The site on the UPF0102 protein DCX01_04480 from Bacteroidota posed a problem of mixed chemistry. Acidic side chains lay beside methionine and leucine on a helix, while the neighbouring strands and loops presented aromatic rings among polar groups. A binder covering such a surface has to bury the nonpolar parts while compensating the charged and polar ones for the water they lose.

The target sequence was: MPPQRIRTSLKSYVVHPKSTNNVSQHKQQLGKEGEEIATAHLIKEKYKILARNYRSGRAEIDIVAMKDDLIIIVEVKTRETDKYGNPEESVGTGKINMLAQGAEDFMLDKDLHNNVRYDIISIIKNQYKTDVHHLIDAFWPGLY

The starting design, a helical minibinder of 75 residues, was: MIEKFKKFKKKIKELEKRYKLFKGFARNLLKELEKNKDNPDSDEYMKAEIKFEYYLEKAKETFELLEEIKKKLKQ

The two are predicted to dock like this:
Amino acid sequence: MPPQRIRTSLKSYVVHPKSTNNVSQHKQQLGKEGEEIATAHLIKEKYKILARNYRSGRAEIDIVAMKDDLIIIVEVKTRETDKYGNPEESVGTGKINMLAQGAEDFMLDKDLHNNVRYDIISIIKNQYKTDVHHLIDAFWPGLY
Amino acid sequence: MIEKFKKFKKKIKELEKRYKLFKGFARNLLKELEKNKDNPDSDEYMKAEIKFEYYLEKAKETFELLEEIKKKLKQ
Repeated sequence: MPPQRIRTSLKSYVVHPKSTNNVSQHKQQLGKEGEEIATAHLIKEKYKILARNYRSGRAEIDIVAMKDDLIIIVEVKTRETDKYGNPEESVGTGKINMLAQGAEDFMLDKDLHNNVRYDIISIIKNQYKTDVHHLIDAFWPGLY
Repeated sequence: MIEKFKKFKKKIKELEKRYKLFKGFARNLLKELEKNKDNPDSDEYMKAEIKFEYYLEKAKETFELLEEIKKKLKQ
């Protein structure tokens, strides 16, 4: 299910709240679980977690981490199936620019001068498996 | 008038910090380009070049805006 705001159009006919709430709650829970899995992966790999769900203006950064004097901006992507291979392993130009702006804001807020790297952590999670794929240096500002 | 003056001063301080940040990024990337100058076709060199141009341009834009605001403050 793509990450986007879900219209709950079915609520208007007074159906079982469970049916409409279950879709929204499941998507929200899957995203929350994905971020927890990504955080645990980063800690296991000796990253220090500096922030989660950092927001500045329109920018939202899932995880800000640090390793080897490098600030790492992490985008987490989670889905339930690998039917089409790994989860999407790219970030669109508009998202890259928003993440770059958020990274700049974070650095200014914390008076940090470290170099910045942008990673993707792709997660496939369902009742049978949890697969974590950490794409180091996956994108950068100015790419497009 | 006093409120406008305070607002400009705060904006100048913010932009000076951004300028320093972008200059620092560009300077570090320039060092990376110099280290890899014998391999300009490598992915590492190309990535550094793209990032360098991006932050160099952001630094130039920030400096120009700083100068513009400083001129308005003196009026």

Nothing was measured in the laboratory: all structures were predicted, and each effect was judged from the computed interface. Every mutant was made from, and compared with, the best design up to that point, here called the parent.

On the first helix of the starting binder, Arg18 formed a salt bridge with target Asp105 and rested against Leu108, while binder Leu21, Phe22 and Phe25 covered the surface around target Glu104 and Met107. On the second helix, Lys47 and Lys51 paired with target Asp137, and binder Ile50, Tyr54 and Tyr55 lay along the target loop from Trp140 to Gly142.

The first mutant combined R18Y, L21K and Y54R, and it ranked far lower than the starting design. It could not be placed reliably on the target, so its contacts were unknown. The substitutions removed the charge that paired with target Asp105 and put positive charges where leucine had met target Met107 and Leu108 and tyrosine had met Pro141 and Gly142. Any of these changes could have been responsible.

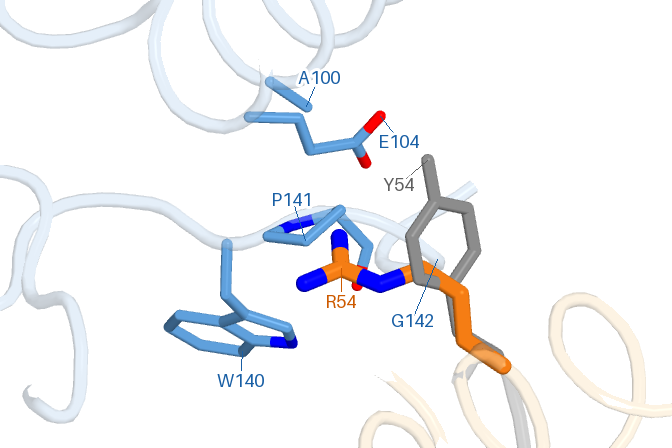
Y54R laid onto the parent's pose, with the old side chain in gray, the new one in orange and target residues, including Glu104, Pro141 and Gly142, in blue. Dashes in these pictures mark polar contacts in a single prediction; the description keeps to bonds found in a majority of the models.

With K47F and Y55F on the second helix, predicted affinity fell sharply, and no dependable binding mode emerged. Phenylalanine could not reproduce the salt bridge from binder Lys47 to target Asp137, a plausible cause, although the loss of the hydroxyl from binder Tyr55, beside target Pro141, may also have counted.

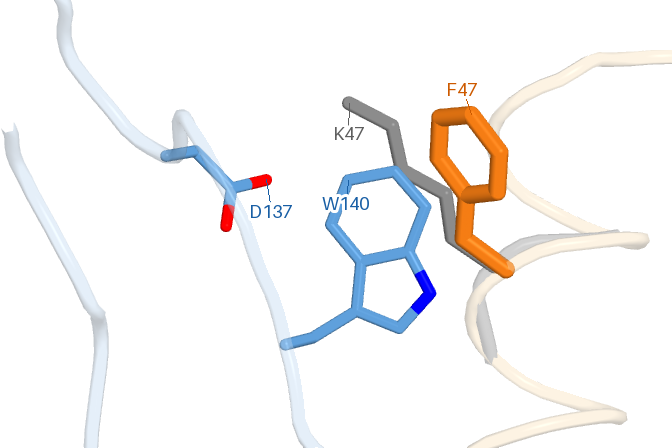
K47F superimposed on the parent's pose, beside target Asp137 and Trp140.

The single substitution F22I, on the first helix, produced a large increase in predicted affinity, and this mutant became the parent. Isoleucine lay against target Glu104 just as phenylalanine had, and the gains appeared elsewhere. Binder Arg18 added a salt bridge to target Glu104, binder Tyr54 reached target Ala100, and binder Lys58 formed a hydrogen bond with target Gln101. The smaller side chain may have allowed both helices to settle more favorably against the target helix.

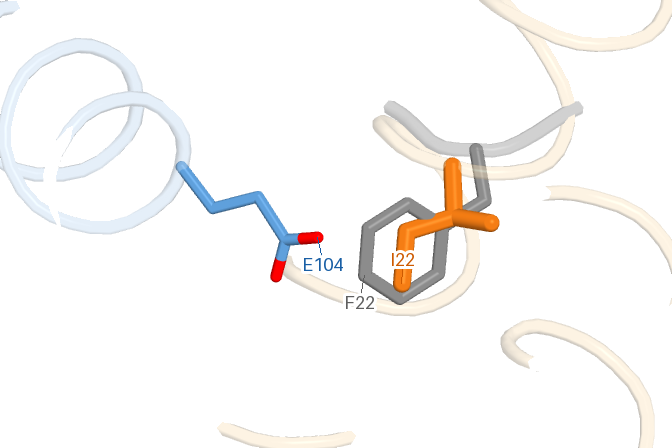
F22I next to target Glu104.

Introducing D43Y and K51Y into the second helix improved predicted binding, and both were carried forward. Binder Asp43 had made no steady contact, whereas Tyr43 hydrogen-bonded to target Asp137 and leaned on Trp140. Binder Lys51, which in this parent touched only target Trp140, gave way to a ring that also met target Tyr118 and Pro141. The first helix shifted some contacts from target Val116 and Asn115 to His113. Broader aromatic packing and the removal of a negative charge near target Asp137 could each have helped, but their contributions were not separated.

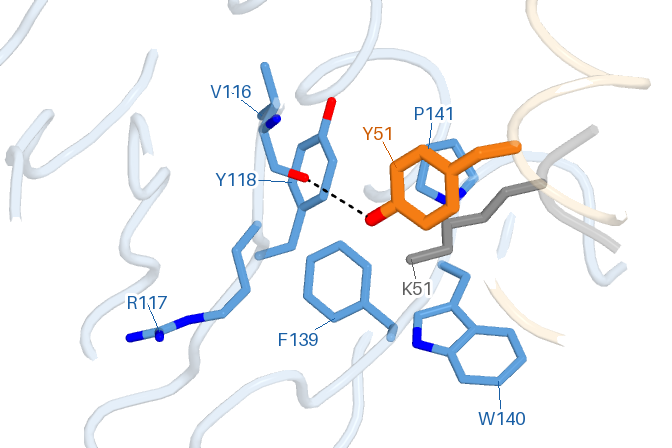
K51Y among target Val116, Tyr118, Trp140 and Pro141.

The mutant bearing I22Y, G24I and F25L on the first helix ranked higher and replaced the parent. Binder Tyr22 kept the packing against target Glu104 and added a hydrogen bond to it. Ile24 reached target His113, where glycine had made no lasting contact, and Leu25 retained the contacts of phenylalanine with target Met107 and His113. Target Glu104 also gained a hydrogen bond from binder Tyr54 while losing its salt bridge to binder Arg18, and the bond from binder Lys58 to target Gln101 disappeared. A hydroxyl able to satisfy the carboxylate might explain why tyrosine suited a position where phenylalanine had fared poorly, although replacing glycine could equally have steadied the helix.

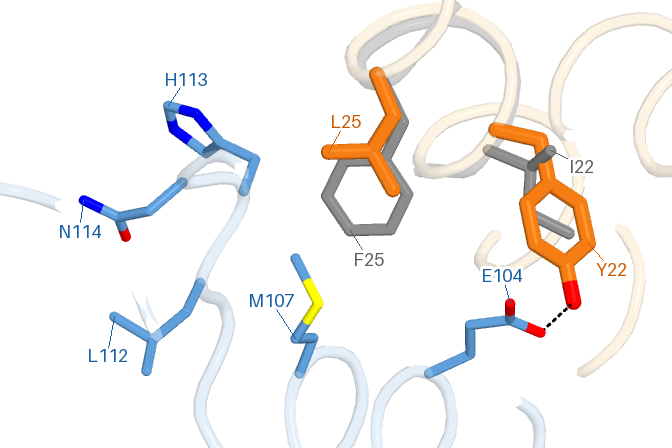
F25L and I22Y with target Glu104, Met107 and His113.

When Y22F was paired with K47E, predicted binding was greatly reduced. The placement of this mutant was uncertain, but chemistry suggested two causes. Phenylalanine lacked the hydroxyl that bonded to target Glu104, and glutamate brought a like charge to the position that had paired with target Asp137.

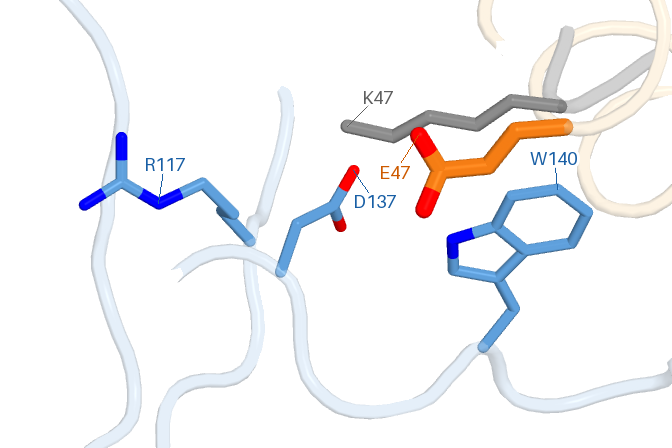
K47E overlaid on the parent's pose, near target Arg117, Asp137 and Trp140.

E32D together with Y51F left predicted binding essentially unchanged, and the parent was retained. Binder Asp32 hydrogen-bonded to target Asn115, which Glu32 had only grazed. Binder Phe51 lost the bond that Tyr51 made in this parent to the backbone of target Val116, but still lay against target Tyr118, Trp140 and Pro141. The ring therefore seemed to matter more than its hydroxyl, unless the two substitutions had offset one another.

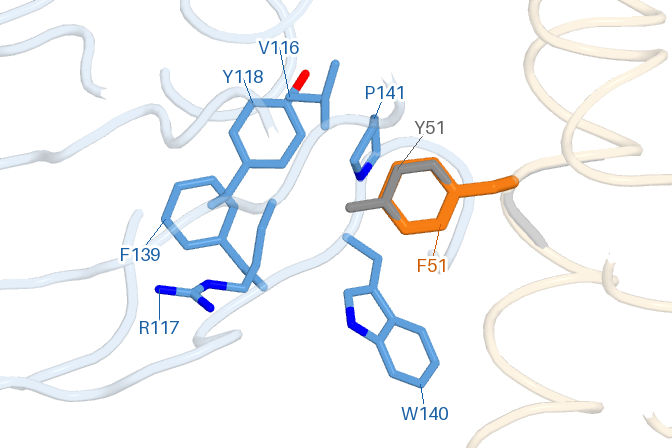
Y51F with target Val116, Tyr118, Trp140 and Pro141.

The L29E mutant ranked about level with the parent and was not kept. Leucine and glutamate alike only brushed target Asn115, so this first-helix position was probably peripheral enough to accept a charge. The bond from binder Tyr51 to the target Val116 backbone was lost here too, without evident cost.

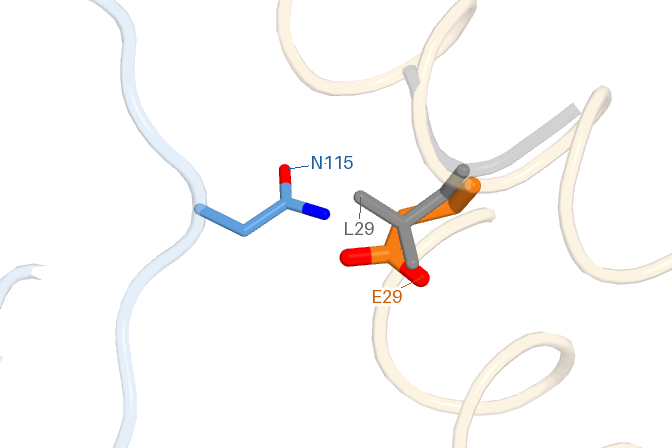
L29E beside target Asn115.

Combining R18L with Y22T caused a steep decrease in predicted affinity and left no trustworthy model of the complex. Leucine could not maintain the salt bridge to target Asp105, and threonine was probably too short to place its hydroxyl where tyrosine had met target Glu104. Both acidic residues may thus have lost a partner at once.

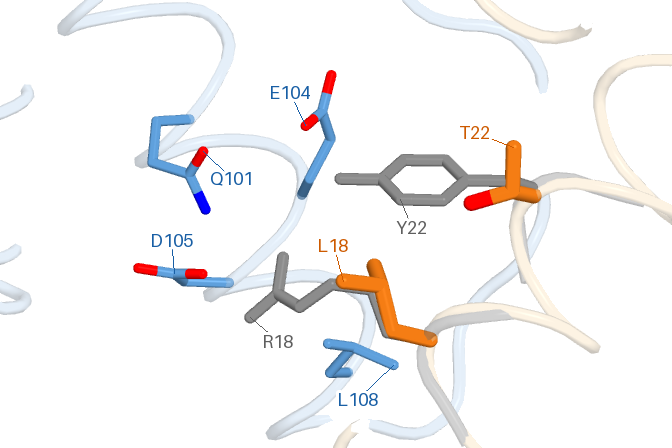
R18L and Y22T laid onto the parent's pose, facing target Gln101, Glu104, Asp105 and Leu108.

A mutant with Y43F and Y55I on the second helix ranked much lower. Binder Phe43 still touched target Asp137 and Trp140 but could not donate a hydrogen bond, and Ile55 lost the marginal contacts of Tyr55 with target Glu104 and Val116. Although binder Lys58 regained its bond to target Gln101, binder Tyr51 lost its hold on target Val116, Tyr118 and Trp140. The damage seemed to have spread through the aromatic cluster, and either substitution could have started it.

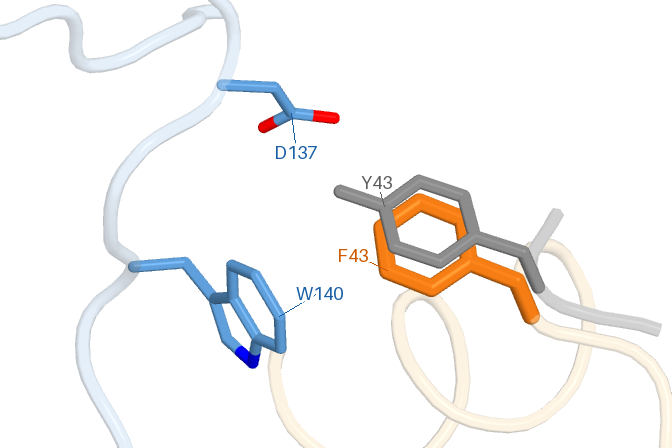
Y43F against target Asp137 and Trp140.

For the combination of N28E, Y43F and I50L, predicted affinity fell a long way, and the binder's position could not be established. In the parent, binder Asn28 had hydrogen-bonded to target Asn115 and the His113 backbone, and binder Ile50 had fitted against target Trp140, Gly142 and Leu143. The recurrence of Y43F cast suspicion on the loss of its hydrogen bond to target Asp137, but the added negative charge and the altered branching at position 50 remained possible causes.

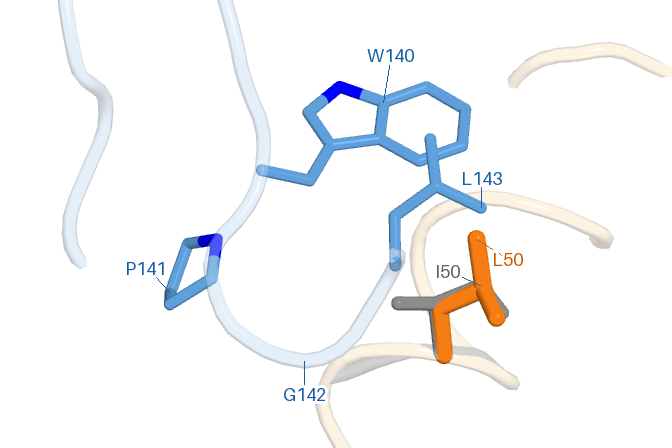
I50L superimposed on the parent's pose, along target Trp140, Pro141, Gly142 and Leu143.

L21N with K47V reduced predicted binding severely, leaving no reliable arrangement to inspect. Binder Leu21 had been seated among target Glu104, Met107, Leu108 and His113, where a small amide would be expected to pack poorly. Valine at position 47 had neither the charge to pair with target Asp137 nor the length of the lysine that had lain along target Trp140.

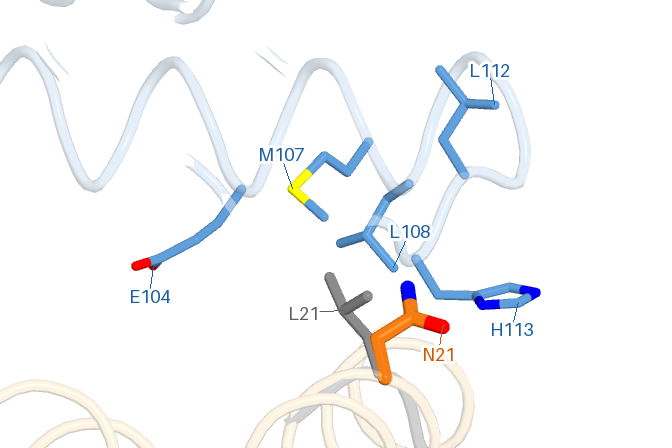
L21N overlaid on the parent's pose, among target Glu104, Met107, Leu108 and His113.

After Y43R alone, predicted affinity was about the same, so the parent stood. Arginine preserved the contact with target Trp140 and engaged Asp137 through both a salt bridge and a backbone hydrogen bond. Elsewhere, binder Met46 reached target Trp140 and binder Lys58 bonded to target Gln101, while binder Tyr51 lost its bond to target Val116. Position 43 apparently accepted either of two large side chains able to cover the indole and donate a hydrogen bond, with no net benefit from the charge.

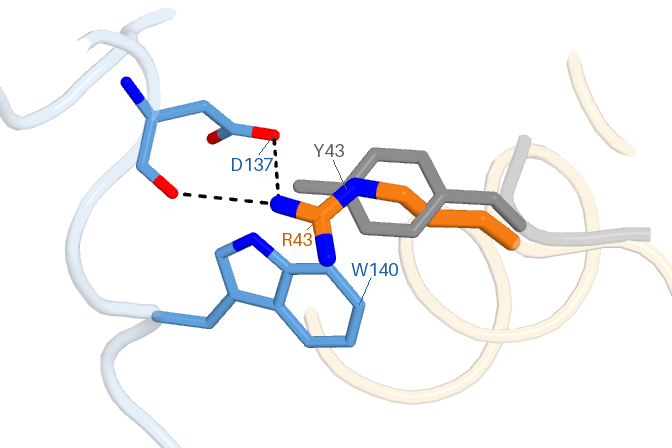
Y43R with target Asp137 and Trp140.

The mutant carrying N28K, I50N and K58Q showed no appreciable change in predicted binding and was set aside. Binder Lys28 kept the bond to the target His113 backbone but not that to Asn115. Binder Asn50 stayed against target Trp140 and exchanged packing on Gly142 and Leu143 for a hydrogen bond to the Pro141 backbone, while binder Tyr54 also lost contact with target Gly142. Gln58 gave up only the faint contacts of lysine with target Gln101 and Glu104. These positions appeared tolerant, though gains and losses may have cancelled.

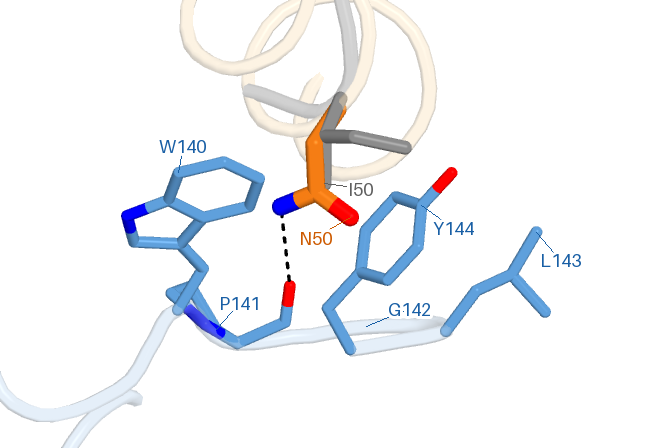
I50N alongside target Trp140 through Tyr144.

With L21R, E32R and Y51F, predicted affinity decreased markedly. Binder Arg21 formed a salt bridge with target Glu104 and hydrogen bonds to the backbone of Leu112, His113 and Asn114, but no longer touched Leu108. Despite some new contacts elsewhere, binder Tyr22 lost its hydrogen bond to target Glu104, and binder Leu25 came away from target Met107 and His113. Since Arg32 remained at the fringe near target Asn115, and Phe51 kept its packing and had been tolerated before, Arg21 was the likeliest cause. Its polar contacts seemingly did not repay the disruption of its neighbours.

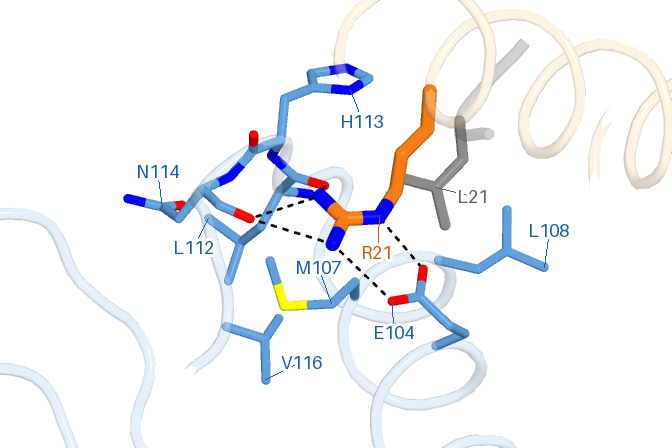
L21R among target Glu104, Met107, Leu108, Leu112, His113 and Asn114.

The first-helix substitutions R18Q, L21E and N28D gave a mutant that ranked far lower and had no well-defined position on the target. Together they removed the charge paired with target Asp105, put a carboxylate in the nonpolar seat beside target Glu104, and took away the amide that had bonded to target His113 and Asn115. Repulsion from the acidic helix and the cost of burying a charge were both reasonable explanations.

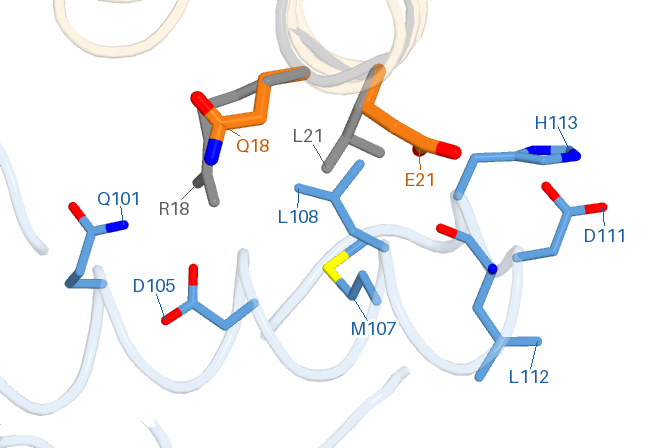
L21E and R18Q laid onto the parent's pose, near target Asp105, Met107, Leu108 and His113.

The best design overall was the parent established by I22Y, G24I and F25L. It differed from the starting design by F22Y, G24I, F25L, D43Y and K51Y, ranked far higher, and had a confidently predicted interface.

Its sequence was: MIEKFKKFKKKIKELEKRYKLYKILARNLLKELEKNKDNPDSYEYMKAEIYFEYYLEKAKETFELLEEIKKKLKQ

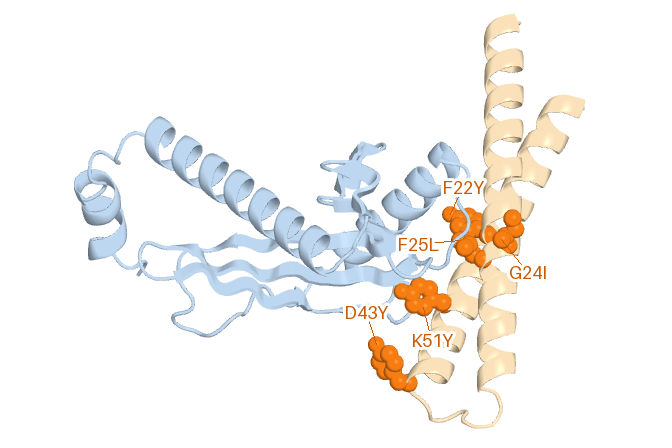
The whole final complex, with the target in pale blue, the binder in pale orange and the side chains that differ from the start as orange spheres.

Taken together, the predictions favored nonpolar packing bordered by partners for the target's carboxylates. On the binder's first helix, this meant leucines at positions 21 and 25 against target Met107 and His113, Ile24 beside them, Arg18 paired with target Asp105, and Tyr22 donating a hydrogen bond to target Glu104. On the second helix, it meant tyrosine or arginine at position 43 and lysine at 47 for target Asp137 and Trp140, an aromatic ring at 51 against target Tyr118, Trp140 and Pro141, and Tyr54 spanning target Glu104 and Pro141. Binder positions 29, 32 and 58 appeared more permissive, and 28 and 50 accepted some replacements. Although the evidence came mostly from combined substitutions, the predictions disfavored polar or charged residues at binder position 21, phenylalanine at 22 or 43, and the loss of positive charge at 18 or 47.